Our starting design is a 65-residue minibinder that lays its first strand alongside a strand of the target, a TnsA-like heteromeric transposase endonuclease subunit, and rests hydrophobic side chains against a neighboring target helix. Nothing here has been measured: every structure and every effect is a prediction.

The target sequence: MHYGFGAMRTQVMLLDFDRSVTALACSPVELVWQGRGGRRVGHVPHLLARLSDGSAALVDCAGRGGVSRRLAGRARVMEAAAATVGWHYRIAGPPDPVLAANVRWLASFRHPRHAAGADTDAVAACFERPRPLVEAVREVGDPLAAWPAVFNALWSGVLRADLGRPLHEQTVARVAGAGER

The starting binder: MIDFSEGIEYVIIRFLESVEVAINPKPIYLGDDAIIIFYDENGRPADIVITPEERAEEVIEELRR

A model of the two together, with the target as the first chain:
Amino acid sequence: MHYGFGAMRTQVMLLDFDRSVTALACSPVELVWQGRGGRRVGHVPHLLARLSDGSAALVDCAGRGGVSRRLAGRARVMEAAAATVGWHYRIAGPPDPVLAANVRWLASFRHPRHAAGADTDAVAACFERPRPLVEAVREVGDPLAAWPAVFNALWSGVLRADLGRPLHEQTVARVAGAGER
Amino acid sequence: MIDFSEGIEYVIIRFLESVEVAINPKPIYLGDDAIIIFYDENGRPADIVITPEERAEEVIEELRR
């Protein structure tokens, strides 16, 4: 394997964060067909993500070098085959490094125990209107319990914030509306 | 969507942890295409085969071997 393991690992983290993804598998299927000239082609996409709408996505991870000619050629067949069965196919390039860093930070709070010291509904209620994280933490009471609960709520999708900018205590968040993911 | 006119006879989506059981699958027809699902002993898909509709029965016989 000459593509970067770091690129795949980062995509797994981002898919684990994605609330529309209900299951994730590495190298779960091989697509097989004849290529030009009758040569047998086999391709194992990096990931299969099952989605909340009942569909699935096949994902190949591309590194900073971009999409090779070999992968681009296979991608056409991958996309067509996926679409025929009601699935999706995509090649995921390197994510924005700020987004990846924020999601990696939030992943440290993924376990439900981080919300155990605070009332999740009370945390959500503090963000019915957009406000800085630190304001809600001050209102909830114990900062030692409140900060982990706020980050867990951002991880779980209860709260939304602009993850395209570095997270900090003045980051504005709000409770996610119905249909937001 | 798959361009079968360029020498592709069918595309197989093979689930790598499944072993198919030889059963007589019936094609599912979607416009000009057919989807044929071979299942494992637990009733899970092992292979999903996409082929032109007119070739579906021929492909089933070919893959049973």

The backbones of binder Ile12, Arg14 and Leu16 hydrogen-bond to target Val32, Glu30 and Pro28, respectively. Binder Ile13 and Phe15 cover a hydrophobic patch around target Val29 and Trp87, while binder Ile8 and Val11 lean on target Trp33, and binder Glu9 bonds to target Gln34. The target helix, at Ala80, Ala81, Thr84 and Val85, receives binder Ile2, Ile35 and Ile50. Each variant is built on, and compared with, the best design so far, which we call the incumbent.

Incorporating I2V/E6G/Y10D/V11S is predicted to reduce affinity sharply. No reliable pose emerges, so we can reason only from the old contacts. Binder Val11 lies against target Trp33, and a small, polar serine is probably a poor partner for that ring, though any of the edits could contribute.

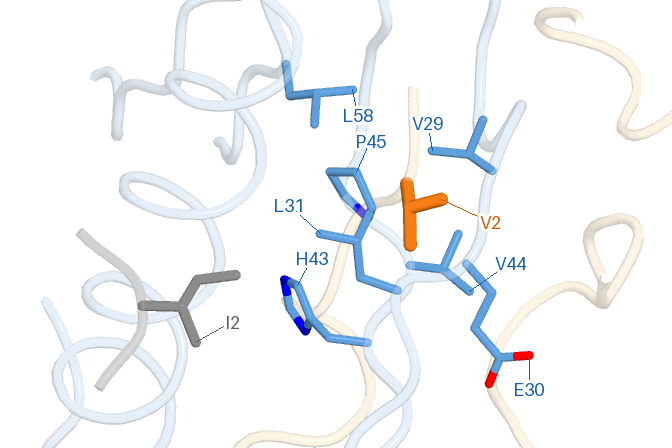
The I2V edit, laid onto the earlier design's pose, with target Val29, Leu31 and Val44 among the residues drawn; in the close-ups, old side chains are gray, new ones orange and target residues blue. Here and below, any dashes link polar atoms that lie close in one sampled model; the discussion ignores those that don't recur across predictions.

We next compare I2G/G7S/L16F/L30H with the incumbent, and its predicted binding is worse. Glycine at binder position 2 has no side chain to offer target Ala80 and Ala81, and binder Phe4 moving onto target Ala80 apparently does not compensate. Binder His30 loses a faint contact with target Thr84, and binder Ser7 only skims the target. Binder Phe16 keeps the leucine's contacts and adds target Ser27, so the lost helix contact is the likelier problem.

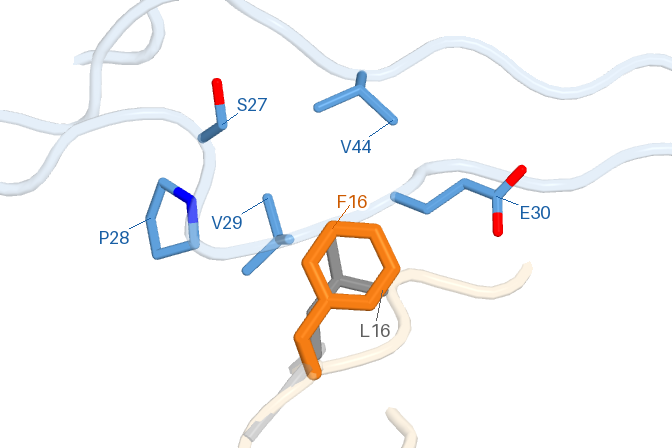
The L16F edit beside target Ser27, Pro28, Val29, Glu30 and Val44.

If E17G/D33Y/P45V were made, binding would probably be about the same. Binder positions 17 and 45 stay clear of the target. Binder Tyr33 settles against target Thr84, which the aspartate only grazes, but the added contact brings no evident gain, and the incumbent stays.

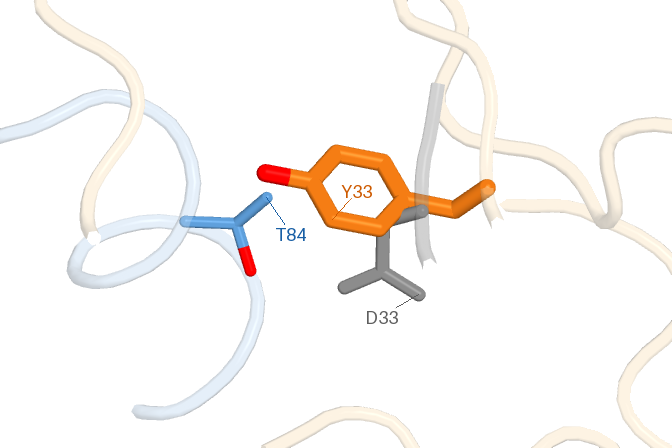
The D33Y edit beside target Thr84.

Incorporating Y10M/V11A/L16A is expected to weaken binding greatly, and leaves no dependable pose. In the incumbent, binder Leu16 spreads across target Pro28, Val29, Glu30 and Val44, and binder Val11 meets target Trp33. The alanines would strip hydrophobic surface from both ends of the paired strand, a plausible cause that we cannot separate from Y10M.

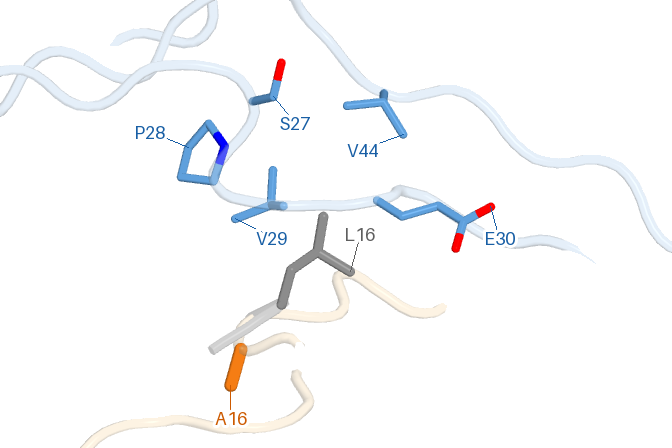
The L16A edit beside target Ser27, Pro28, Val29, Glu30 and Val44.

The I2V/S18A/K26E/L63Y variant is predicted to bind better, and it becomes the incumbent. Binder Val2 still reaches target Ala80 and Ala81, so I2V is unlikely to explain the earlier collapse on its own. The other edits lie away from the target, although the unedited binder Tyr10 now nestles against target Trp33 and Gln34. That closer fit may help, but we cannot assign it to one edit.

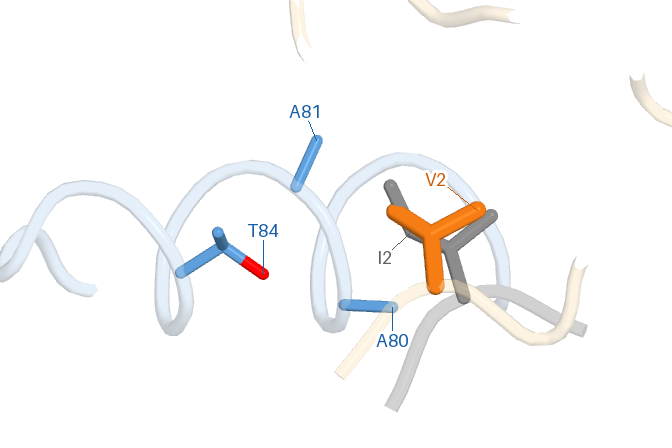
The I2V edit beside target Ala80, Ala81 and Thr84.

If I12E/F15L/L16W were made, binding would probably be severely compromised, and no trustworthy pose is found. Binder Ile12 pairs with target Val32 through its backbone, and glutamate favors a strand less than isoleucine does. Leucine at binder position 15 would give up an aromatic ring against target Val29 and Trp87, while tryptophan may be too bulky for position 16.

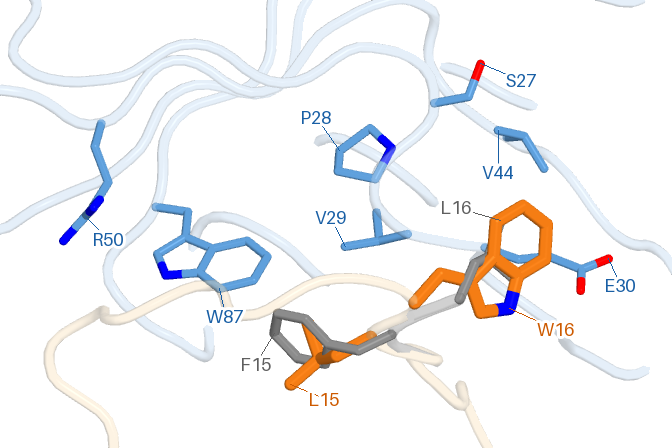
The L16W and F15L edits, with target Pro28, Val29, Val44 and Trp87 among the residues drawn.

Incorporating E6D/E41K/A56V is predicted to boost affinity, and all three edits are carried forward. None of these binder positions holds a lasting contact with the target, before or after, so the contacts do not explain the gain.

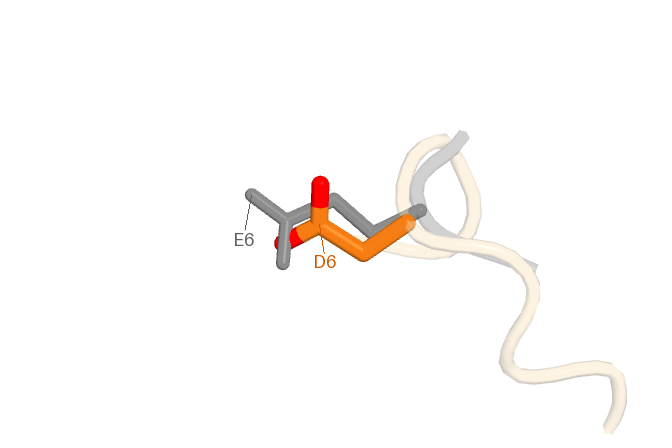
The E6D edit, with no target residue close enough to be drawn.

Set against this new incumbent, V11T/I12K/R14H/I50M has far worse predicted binding. The strand's backbone bonds survive, and binder Tyr10 even adds one to target Gln34, but the side-chain fit erodes. Binder Thr11 keeps target Trp33 and loses Val77, which the incumbent's valine reaches, and binder Met50 loses target Val85. Binder His14 removes a charge clash with target Arg40, only for binder Lys12 to create another. Binder Ile8, Ile13 and Leu16 also shed contacts, suggesting that backbone pairing alone is insufficient.

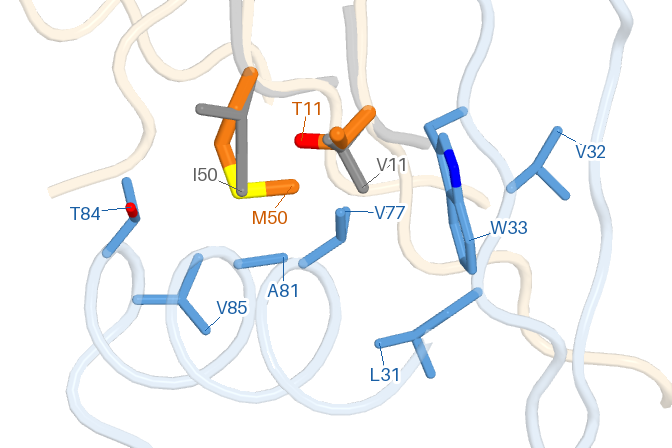
The V11T and I50M edits, with target Trp33, Val77, Ala81, Thr84 and Val85 among the residues drawn.

If G7A/Y10Q/R14Q/I50A were made, we would expect binding to suffer badly, and the pose becomes uncertain. Binder Ile50 spans target Ala81, Thr84 and Val85, which alanine is probably too short to do. Glutamines also replace the binder's Tyr10 ring and its strand-pairing Arg14, so the blame may be shared.

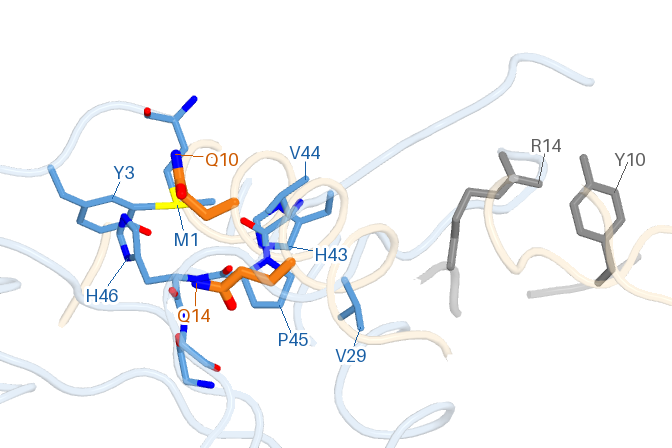
The R14Q and Y10Q edits, laid onto the earlier design's pose, with target Tyr3, Val29, His43 and Val44 among the residues drawn.

Incorporating M1L/V21D/P45V is predicted to leave affinity essentially unaltered, so the incumbent stands. Binder Leu1 sits more firmly against target Thr84 than the methionine does, and the other two positions remain off the interface. Once again, extra contact with this threonine appears to buy little.

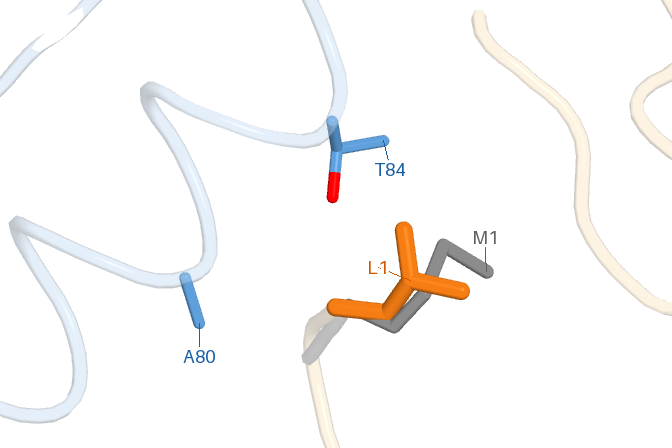
The M1L edit beside target Ala80 and Thr84.

The G7L/E9L/I35H variant is predicted to bind far worse than the incumbent, with no convincing pose. Binder Ile35 rests against target Thr84 and Val85, where a polar histidine ring may fit poorly. The leucines could also disturb the binder loop beside target Gln34, by replacing flexible Gly7 and polar Glu9.

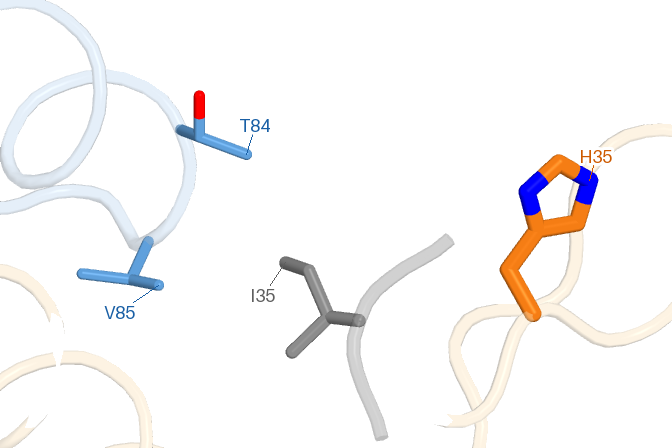
The I35H edit, laid onto the earlier design's pose, beside target Thr84 and Val85.

If M1G/E53R/E57R were made, binding would probably be much as before, and we keep the incumbent. Binder position 1 still only brushes target Ala80 and Thr84, so its side chain seems dispensable. Both charge reversals sit on the binder's helix, out of contact with the target.

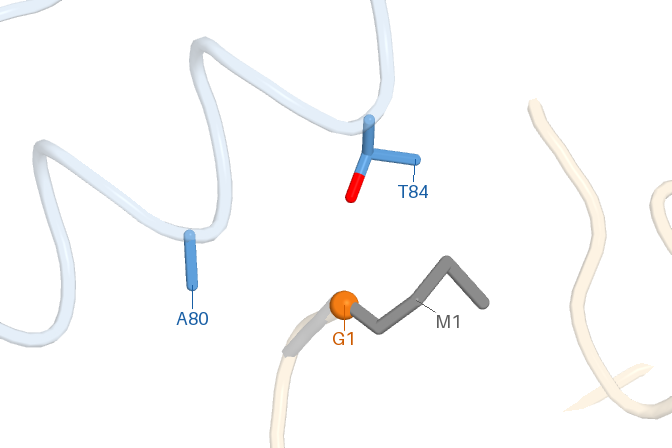
The M1G edit beside target Ala80 and Thr84.

Incorporating I13V/F15M/L30A is predicted to reduce affinity. Binder Val13, one carbon shorter, keeps target Val29, Leu31 and Trp87 but misses Val85. Binder Met15 only grazes the patch that phenylalanine covers, and binder Ala30 leaves target Thr84. The pose shifts: binder Phe4 finds target Trp33, Gly35 and Arg39, while binder Val2 comes off the target helix and binder Ile35 loses target Thr84. The hydrophobic patch seems to need filling to hold the binder in place.

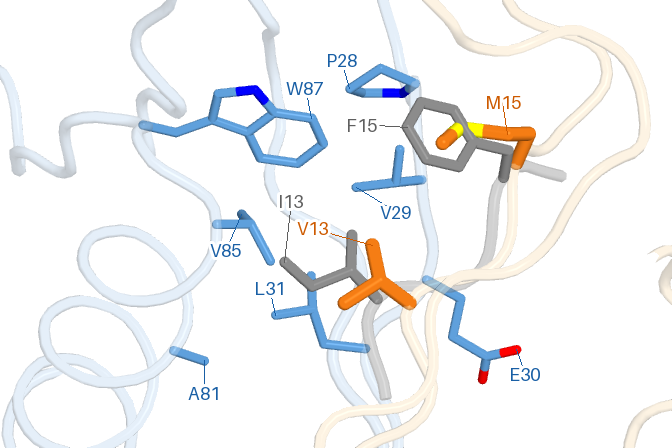
The I13V and F15M edits, with target Val29, Leu31, Val85 and Trp87 among the residues drawn.

For I12N/I13T/R14Y/L16G, predicted binding falls far below the incumbent's, and no pose can be trusted. These edits rewrite every binder residue that bonds to the target backbone from Pro28 to Val32. Asparagine and glycine are poor strand formers, and threonine at position 13 would bring a hydroxyl into the hydrophobic patch, so pairing and packing may fail together.

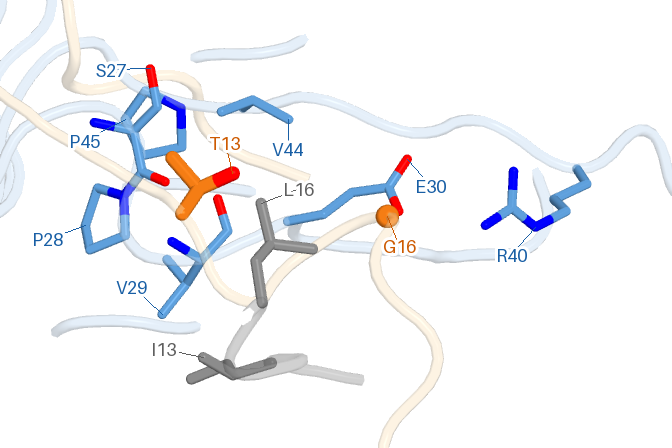
The I13T and L16G edits, laid onto the earlier design's pose, with target Pro28, Val29, Glu30 and Val44 among the residues drawn.

If E9K/I13T/R14Q/I50V were made, binding would probably be heavily compromised, again without a credible pose. Binder Ile13 and Ile50 both reach target Val85, and shortening them together may loosen that junction. Binder position 9 also reverses its charge beside target Gln34. Any relief from removing the binder's positive charge near target Arg40 is evidently not enough.

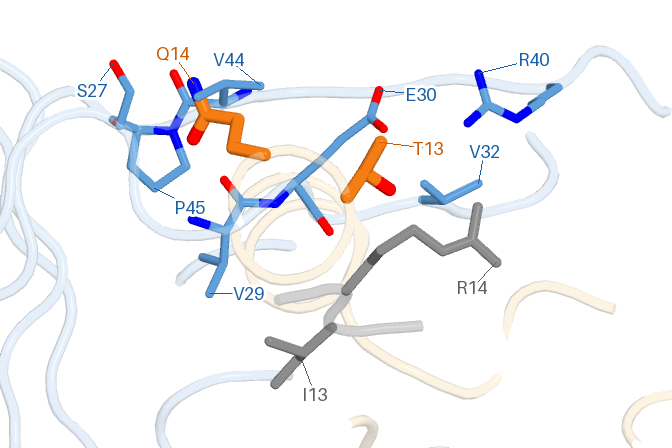
The I13T and R14Q edits, laid onto the earlier design's pose, with target Val29, Glu30, Val32 and Arg40 among the residues drawn.

Incorporating Y10E/I23V/T51V is predicted to boost affinity, giving us a new incumbent. Binder Glu10 trades the tyrosine's packing against target Trp33 and Gln34 for a backbone hydrogen bond to Gln34, and binder Glu9 regains one as well. Neither new valine contacts the target. The better-anchored loop may explain the gain, though Y10E is not tested alone. The ring is thus dispensable, and the earlier losses with aspartate, methionine or glutamine here may stem from their companion edits.

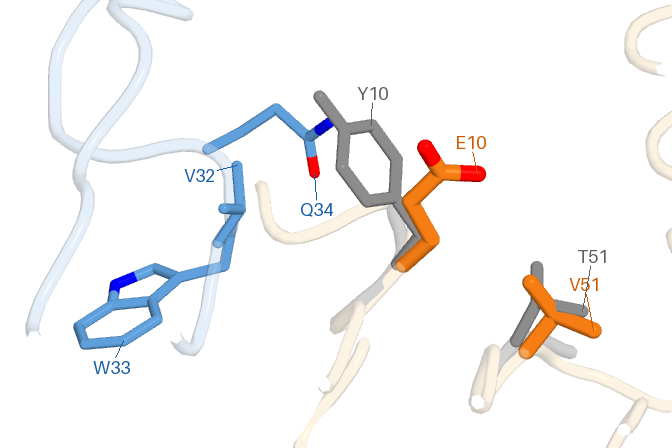
The Y10E and T51V edits, with target Val32, Trp33 and Gln34 drawn.

The M1I/V2P/E9D/L30F variant is judged against the incumbent, and its predicted binding is worse. Binder Ile1 and Phe30 both lean on target Thr84, but binder Pro2 abandons target Ala80 and Ala81. The shorter binder Asp9 loses target Gln34, and binder Glu10's bond to it goes too. Those losses seem to outweigh the added packing.

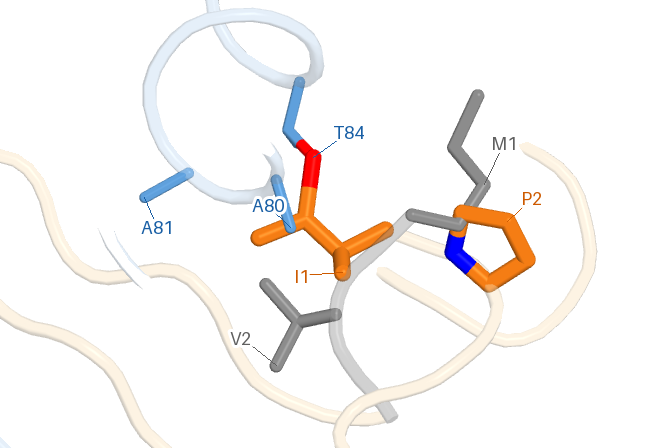
The V2P and M1I edits beside target Ala80, Ala81 and Thr84, with the old binder laid onto the new pose.

The best design overall therefore carries I2V/E6D/Y10E/S18A/I23V/K26E/E41K/T51V/A56V/L63Y. It is predicted to bind far better than the start, with a confidently modelled interface. Of these edits, only those at positions 2 and 10 touch the target.

Its sequence: MVDFSDGIEEVIIRFLEAVEVAVNPEPIYLGDDAIIIFYDKNGRPADIVIVPEERVEEVIEEYRR

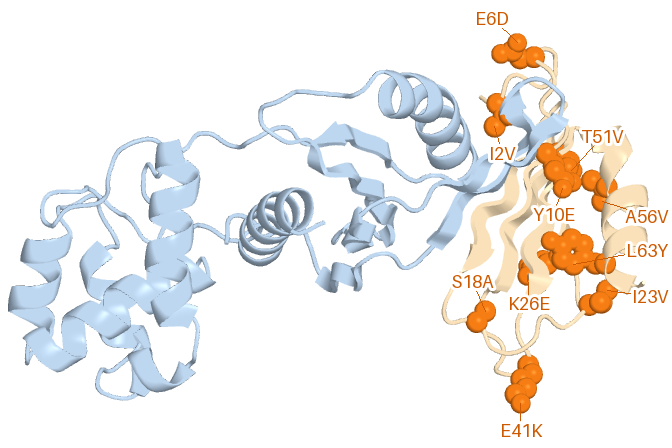
The final complex, with the target pale blue, the binder pale orange and side chains that differ from the start shown as orange spheres.

So what does this target want? Remembering that the edits always come in groups, the predictions favor a binder strand paired with target Pro28, Glu30 and Val32 through positions 16, 14 and 12. They favor full-sized hydrophobic side chains along it: binder Val11 against target Trp33, Ile13 and Phe15 over the patch at target Val29 and Trp87, and Leu16 by target Val44. On the target helix, they favor isoleucines at binder positions 35 and 50, and valine or isoleucine at position 2 against target Ala80 and Ala81. In the binder's loop, Ile8 covers target Trp33, and glutamates at 9 and 10 accompany backbone bonds to target Gln34.

The predictions argue against smaller or more polar residues at those hydrophobic positions, glycine or proline at position 2, and poor strand formers in the paired segment. Lysine at position 12, near target Arg40, looks unfavorable, yet every variant that replaces binder Arg14 also fares far worse, so they give no support for removing that charge. Extra bulk against target Thr84 shows no predicted benefit.